A flat protein surface poses a chemical problem: with no deep pocket to fill, a binder has to match greasy patches, polar groups and charges side by side. The site on lipoprotein LppV from Lolliginicoccus was such a surface, made largely of strands and their adjoining loops. Every structure and binding effect described here was computed by a model, and none was measured.

Target sequence: MPIISAALAVSGCGEAMNNPYNHSEQEVAHAAATLRGLPALEETEAQIVAVVAKIKAAASRINAGLQWEEARPRRAGGCGGAFANTDGSSVTMAVWVSDTPIPDNDWPAILRAARDIAAGSGITGIAVRADKPGHHDVVLTGEAGTRIALGTKLAASISSETGCRYTAQDMPTGIAKG

Starting minibinder, 78 residues: MTKEEKAEAFLEYFLKNAKVSSAENLDAHLMKYLRKFNREELDEEFSEEVYDEYMDALIEQHGLSSMEELVEAVDAAL

Folding the sequences together gives this model.
């Protein structure tokens, strides 16, 4: 009896046509090829953790009142955006917070230090999300979703993400990054 | 205190005391302040499971559907 009702359910209509969030097979293959040309997840994470540690140290050297505390721990997950249908993975690193905000007088020097340190690891892009008295926020960007966000308002924070990568285990042997 | 009462007390504590860096990091600030609230106001241990319990209670008690809706509501109230 319920079999006919299940067969007549229109539940299949949800996958029938052009979902704007579905990627074509060609798009997924292209995204996967992009990921195989990038360093493994573990290497990327280690690099960004080191960059963030140097940025925190430089910021605190410029202003000793900046004391960084882990607010949200590291989380692993899948990929979004252009890479959502790949087998890639990503890590959102721990979020660091200073209860003392970065003062306007220190912001230019701290931002310059952060940009120089990040550029040493190929993280050379920048998007400014806020730049006014008492409120500054930038995102330093690299490849395939690599990012470091540095912001200040009533407190200061630094957050980071590897972007989409294959784990070392999932990368084909003999296909080196590059 | 019931779990529901603790969650509302925490929300009141957060709205009164929190200094945040951005809306994008509000969940990180919620977690940091809950750790402080648990330790200092309740003399209770913090864990990520406790954090999830508090957030789930607030979501339910305020008629919301998700953590994203909770974050948006808290941001608007700050």
């Amino acid at each position: 009896m319920p079999i006919i009702s299940a067969a007549l359910a229109v539940s299949g209509c949800g996958e029938a046509m052009n979902n704007p969030y579905n990627h074509s097979e060609q798009e997924v293959a292209h995204a996967a090829a992009t990921l195989r040309g990038l360093p493994a997840l573990e290497e990327t994470e280690a690099q960004i953790v080191a960059v963030v540690a140097k940025i925190k140290a430089a910021a605190s050297r410029i202003n000793a009142g900046l004391q960084w505390e882990e607010a949200r721990p590291r989380r692993a997950g899948g990929c979004g955006g252009a890479f959502a249908n790949t087998d890639g993975s990503s890590v959102t690193m721990a979020v660091w917070v200073s209860d003392t905000p970065i003062p306007d007088n220190d912001w230019p020097a701290i931002l310059r230090a952060a940009r120089d340190i990040a550029a040493g690891s190929g993280i050379t892009g920048i998007a400014v999300r806020a730049d006014k008295p008492g409120h500054h926020d930038v995102v330093l960007t690299g490849e395939a979703g690599t990012r470091i966000a540095l912001g200040t308002k009533l407190a200061a924070s630094i957050s980071s993400e590897t972007g989409c990568r294959y784990t070392a285990q999932d990368m084909p042997t003999g296909i080196a990054k590059g | 205190m019931t779990k529901e009462e603790k969650a509302e007390a925490f929300l009141e504590y957060f709205l009164k005391n929190a200094k945040v860096s951005s809306a994008e990091n509000l969940d990180a600030h919620l977690m940091k302040y809950l750790r402080k609230f648990n330790r200092e106001e309740l003399d209770e241990e913090f864990s990520e499971e406790v954090y999830d319990e508090y957030m789930d209670a607030l979501i339910e008690q305020h008629g919301l559907s998700s953590m994203e809706e909770l974050v948006e509501a808290v941001d608007a109230a700050l």

The binder met the site with a loop and its second helix. The loop lay along target residues L154 to S157, while the helix covered the target's V95 and V97 and reached the stretch from E69 to P73. Each variant was built on the working design, the best so far, and compared with it. Swaps always name binder residues.

## Variant 1: N25->E

N25, in the binder's loop, hydrogen-bonded to target S157. With glutamate there, predicted affinity fell sharply, and the model could not place the binder reliably. Glutamate is longer, charged and unable to donate a hydrogen bond from its side chain, so it probably could not stand in for the amide. The swap was dropped.

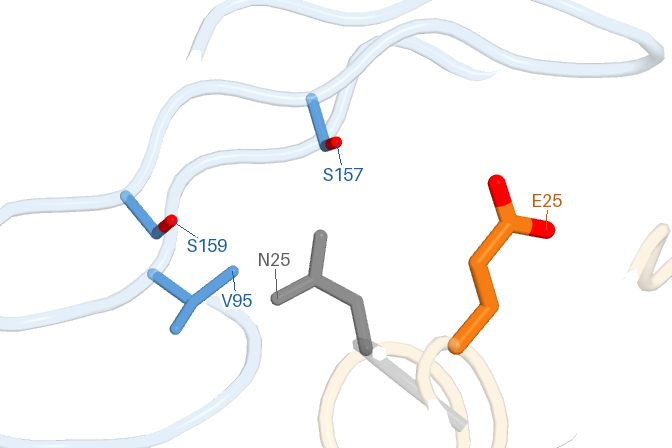
N25->E laid onto the earlier pose near target V95, S157 and S159, with the old side chain gray, the new one orange and target residues blue. Here and below, any dashes link polar atoms that lie close in one sampled model; some don't hold up in repeat predictions, and the text doesn't count them.

## Variant 2: A28->D

A28, on the second helix, rested against target V95. The aspartate variant was far less likely to bind, by the model, and had no dependable docked position. The swap presumably pressed a larger, charged group against a greasy valine, stripping it of water with little in return.

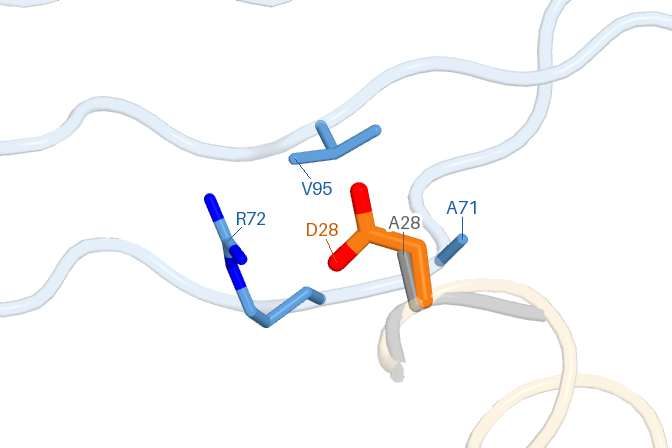
A28->D on the earlier pose, with target A71, R72 and V95.

## Variant 3: S21->L

The loop residue S21 lay against target A155, A156 and S157, and hydrogen-bonded to S157. Leucine was predicted to diminish binding greatly, and the pose became uncertain. It removed the hydroxyl and added bulk where the chains ran close together, and either change could have been costly.

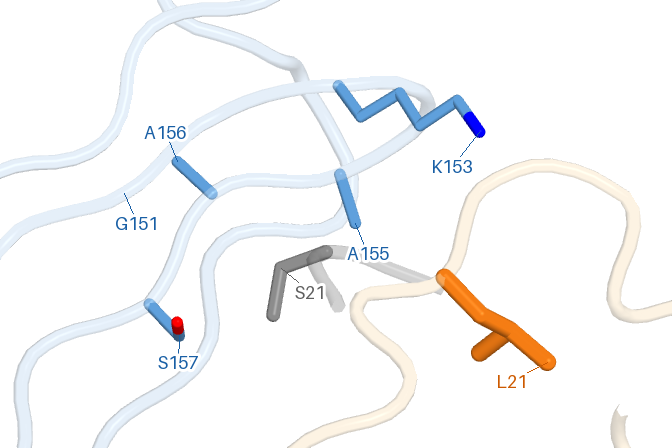
S21->L on the earlier pose, with target A155, A156 and S157.

## Variant 4: R35->W

R35, farther along the second helix, hydrogen-bonded to the backbone of target E70. The tryptophan variant was predicted to bind more weakly. W35 made no lasting contact with the target, and binder K32 lost touch with target E69. Arginine's long, flexible donor probably reached a backbone carbonyl that the rigid ring could not, and R35 stayed.

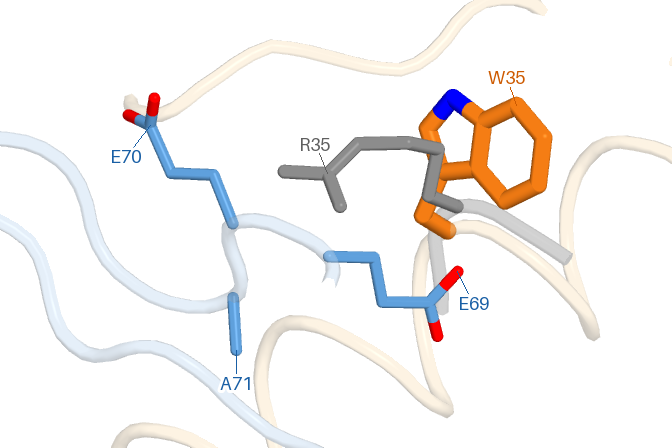
R35->W beside target E69, E70 and A71.

## Variant 5: A28->D and K36->Q

Aspartate again replaced the alanine against target V95, while glutamine replaced K36, a helix residue with no persistent target contact. Predicted affinity fell steeply, and no reliable complex emerged. A28->D had done as much alone, so the result said little about glutamine except that it offered no rescue.

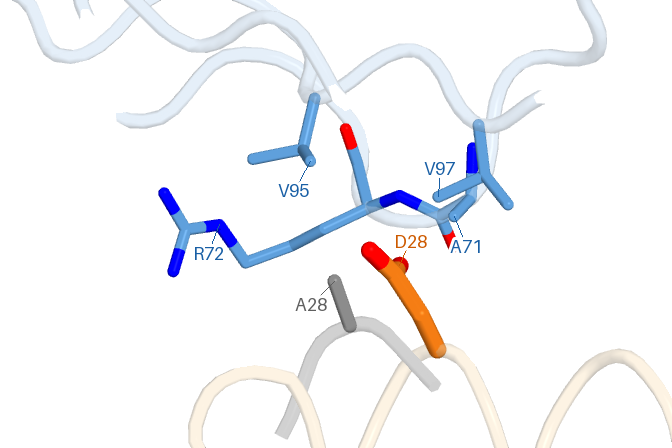
A28->D on the earlier pose, with target A71, R72, V95 and V97.

## Variant 6: V20->L and S21->Y

V20 was hydrogen-bonded, backbone to backbone, with target L154 and A155, and S21 held target S157. Together the swaps were predicted to diminish binding severely, leaving the binder's placement in doubt. Tyrosine has a hydroxyl, but carries it much farther out than serine does. Crowding at position 21 would fit the earlier leucine result, although the effects of these swaps could not be separated.

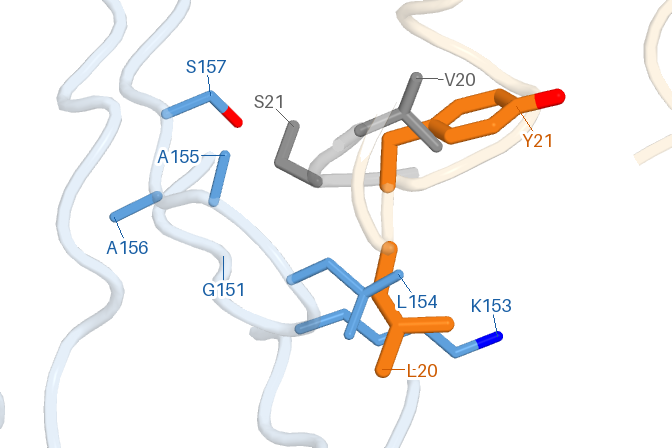
V20->L and S21->Y on the earlier pose, along target L154 to S157.

## Variant 7: A28->L

Here the alanine facing target V95 became leucine. By the model, this variant was much less likely to bind, and it found no settled pose. Leucine suits valine chemically, so charge could not be the whole explanation at position 28. A shortage of room would account for both leucine and aspartate.

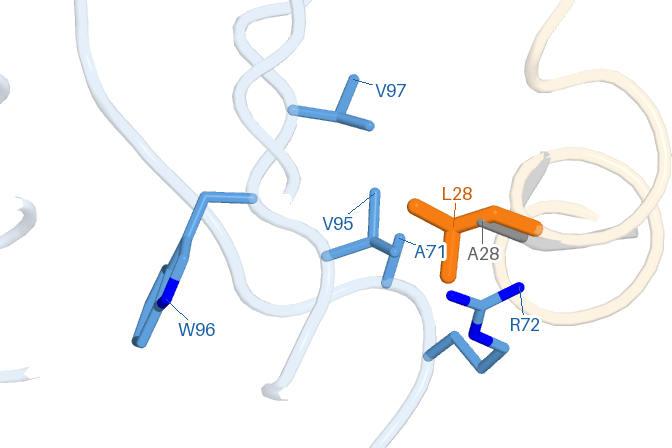
A28->L on the earlier pose, with target R72, V95 and V97.

## Variant 8: A28->L and K32->R

Leucine at the V95 contact was paired with a swap at K32, which touched target E69, A71 and V97 and formed a salt bridge with D99. Predicted affinity fell a long way, with no trustworthy docking. Arginine preserved the positive charge, but A28->L alone was enough for such a loss, so arginine's own effect remained unknown.

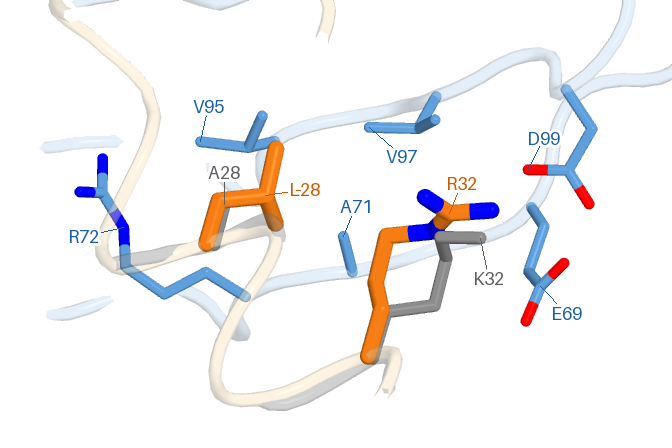
A28->L and K32->R on the earlier pose, with target E69, A71, V95, V97 and D99.

## Variant 9: A28->Y

Tyrosine took the place of the alanine beside target V95. The design was predicted to bind far more weakly, and the model could not settle on a complex. Acidic, aliphatic and aromatic replacements had now fared alike. All were bigger than alanine, which suggested that the helix needed to sit very close to the target's strands.

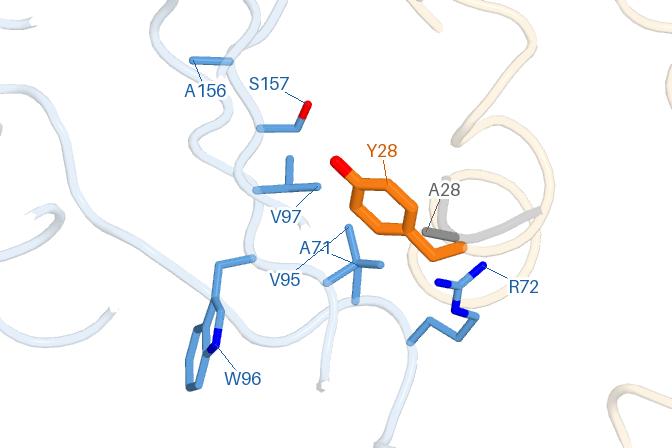
A28->Y on the earlier pose, with target R72, V95, V97 and S157.

## Variant 10: K19->R and V20->N

In the loop, K19 leaned on target L154, and V20 paired with the backbone of L154 and A155. These swaps made binding much less likely, by the model, and the resulting pose was unreliable. Asparagine favors an extended backbone less than valine does and may have loosened the pairing, but arginine could also have contributed.

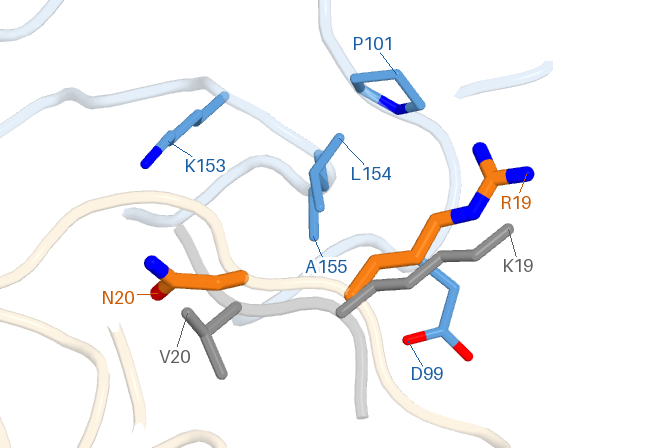
K19->R and V20->N near target D99, K153, L154 and A155.

## Variant 11: V20->A

This swap trimmed only V20, whose link to target L154 and A155 ran through its backbone. Predicted affinity fell markedly, and the binder had no well-defined position. The contacts did not explain this, since alanine has the same backbone groups. Valine's branched, greasy side chain may have held the loop in the shape needed for pairing.

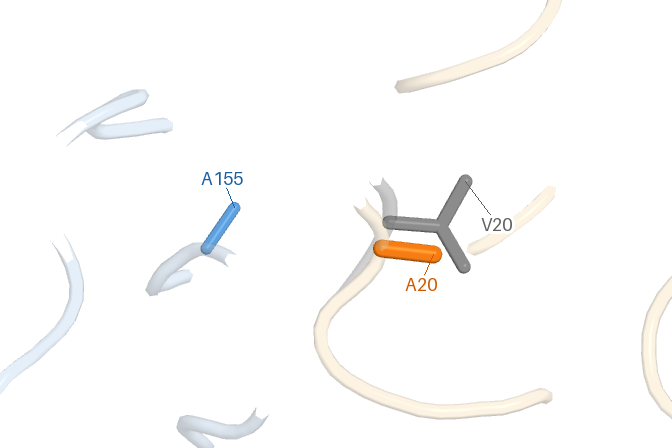
V20->A beside target A155.

## Variant 12: K19->M and N25->G

Methionine replaced the lysine against target L154, and glycine replaced the asparagine bonded to target S157. The pair was predicted to diminish binding heavily, and no convincing arrangement of the chains remained. Glycine removed the amide and made the loop more flexible, a plausible cause, though methionine's share was unknown.

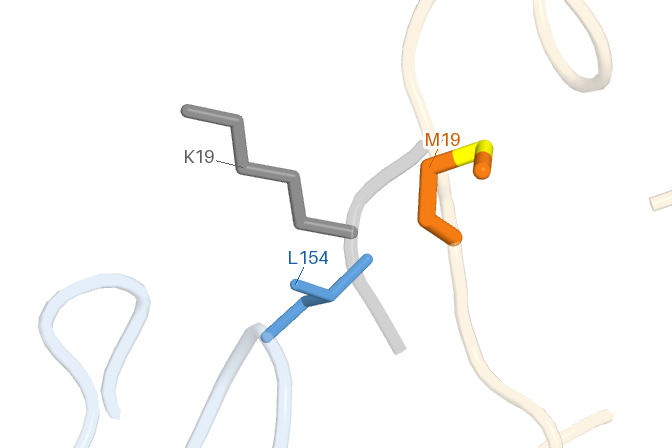
K19->M on the earlier pose, beside target L154.

## Variant 13: K32->Y

K32 lay across target E69, A71 and V97, with its charge paired to D99. With tyrosine, predicted affinity was essentially unchanged. Y32 kept those neighbors, and both touched and hydrogen-bonded to D99. The salt bridge thus seemed replaceable by another long side chain with a nonpolar body and a donor at its tip. With no clear gain, the working design kept lysine.

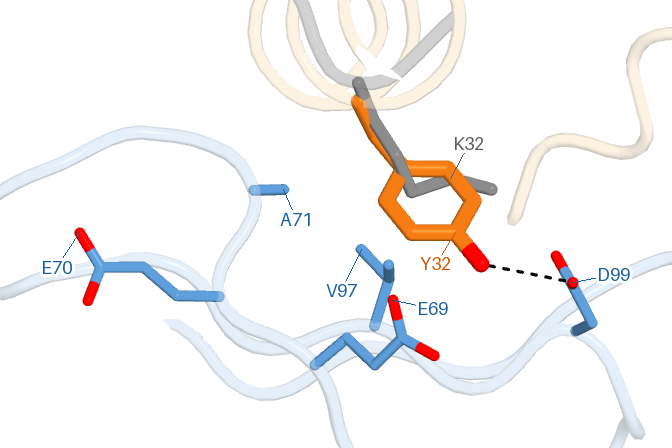
K32->Y among target E69, A71, V97 and D99.

## Variant 14: N25->L

Leucine, similar in size to asparagine but nonpolar, replaced the residue hydrogen-bonded to target S157. The variant was predicted to bind much more weakly. The binder adopted a different pose, in which L25 touched target G151 and T152. Glutamate, glycine and leucine all lacked asparagine's amide, suggesting that its hydrogen bonding helped fix the loop in place.

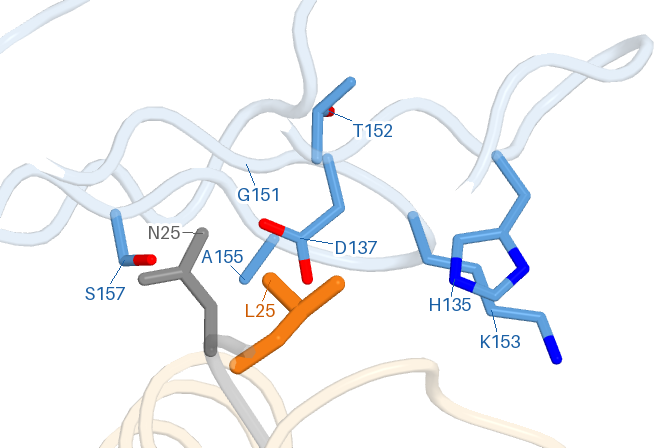
N25->L, with the old binder laid onto the new pose near target G151, T152 and S157.

## Variant 15: S21->W

Tryptophan replaced the serine that lay along target A155 to S157 and bonded to S157. Binding became far less likely, by the model, and the docking was again uncertain. Like leucine and tyrosine, tryptophan probably demanded too much space while giving up serine's short hydrogen bond.

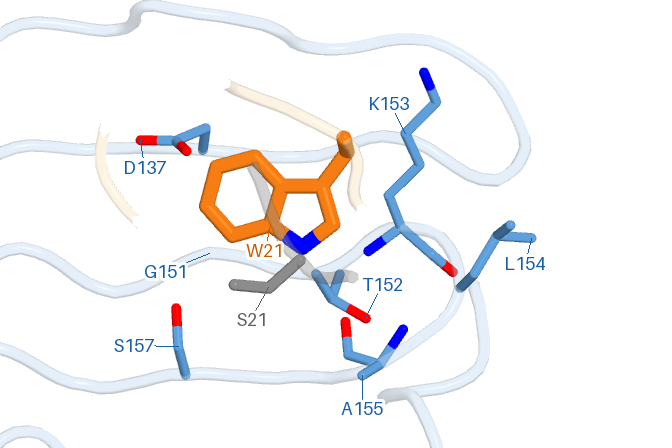
S21->W on the earlier pose, with target T152, A155 and S157.

## Variant 16: K19->E and V20->T

The charge of K19, next to target L154, was reversed, and the backbone-paired V20 became threonine. Predicted affinity fell sharply, with no credible pose. Threonine keeps valine's branching but is more polar, so greasiness may have mattered at position 20. Alternatively, glutamate may have been repelled by target D99. The working design was still the starting sequence.

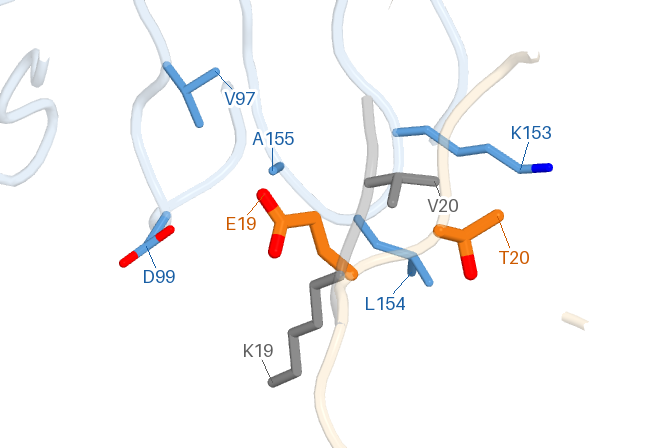
K19->E and V20->T on the earlier pose, with target D99, K153, L154 and A155.

## Variant 17: H29->F

H29, on the second helix, touched target V97. Phenylalanine was predicted to boost binding, and this variant became the working design. F29 kept V97 and also reached target A155 and S157, while binder N25 gained a hydrogen bond to target S159. The larger, nonpolar ring probably covered this partly greasy patch better than histidine. The gain came even though binder K32 lost contact with target E69 and A71, and binder R35 lost its bond to E70.

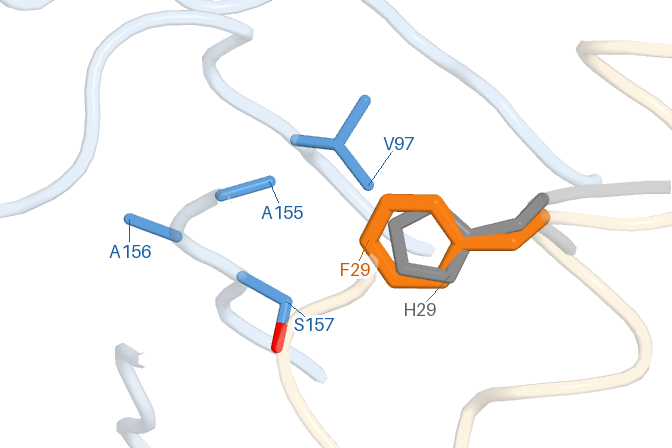
H29->F with target V97, A155, A156 and S157.

## Variant 18: E24->K and M31->Y

In the design carrying F29, the loop residue E24 formed salt bridges with target R129 and R147 but also sat near the like charge of target E161. M31, on the second helix, lay against target R72 and P73. With both swapped, predicted affinity rose, and both were kept.

K24 rested against R129, and Y31 retained R72 and P73. Elsewhere, binder S22 gained a hydrogen bond to target D137, A28 reached target R72, and K32 regained target A71. An aromatic ring can sit well against arginine and proline, and removing E24 may have eased repulsion from E161. However, the contacts did not readily explain trading salt bridges for a lysine beside an arginine, and neither swap could be credited alone.

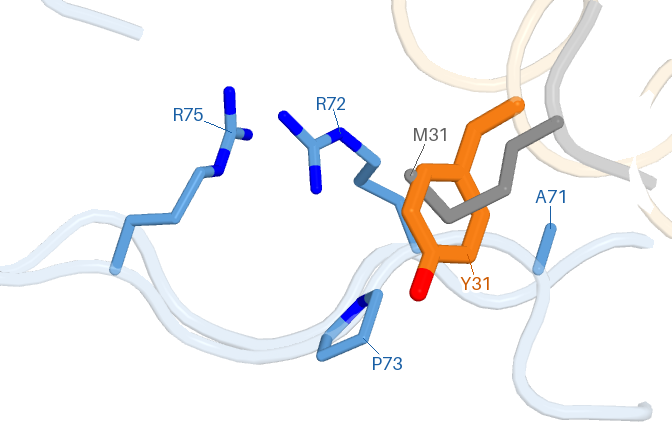
M31->Y with target A71, R72, P73 and R75.

## What the site asked of a binder

The best design overall carried E24->K, H29->F and M31->Y. It was predicted to bind far more tightly than the start, and its modelled interface was confident.

Final sequence: MTKEEKAEAFLEYFLKNAKVSSAKNLDAFLYKYLRKFNREELDEEFSEEVYDEYMDALIEQHGLSSMEELVEAVDAAL

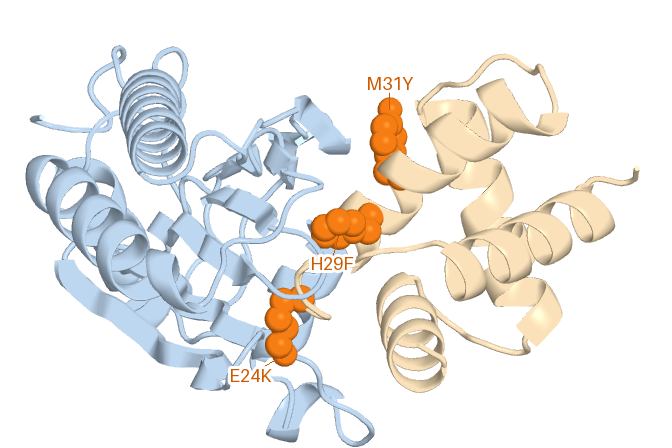
The final complex, with the target pale blue, the binder pale orange and side chains that differ from the start as orange spheres.

In the binder's loop, the predictions favored valine at 20, backbone-paired with target L154 and A155, and compact polar side chains at 21 and 25, where serine and asparagine bonded to target S157. K19, against target L154, was never changed alone, so its requirements stayed open.

On the second helix, they favored tiny alanine at 28 over target V95, beside a nonpolar ring at 29 over V97 and A155. Position 32 accepted lysine or tyrosine reaching target D99. Arginine was preferred to tryptophan at 35, and its bond to the backbone of target E70 was present again in the final complex. Y31 and K24 were supported only as a pair. Target R72 was surrounded by the binder's A28, Y31 and Y51 and salt-bridged to its D27 and E48, although positions 27, 48 and 51 were never varied.

The predictions argued against bulk at 21 or 28, against giving up the amide at 25, and against replacing valine at 20. They favored small residues where the chains ran closest, with added nonpolar surface at 29, where there appeared to be room for it.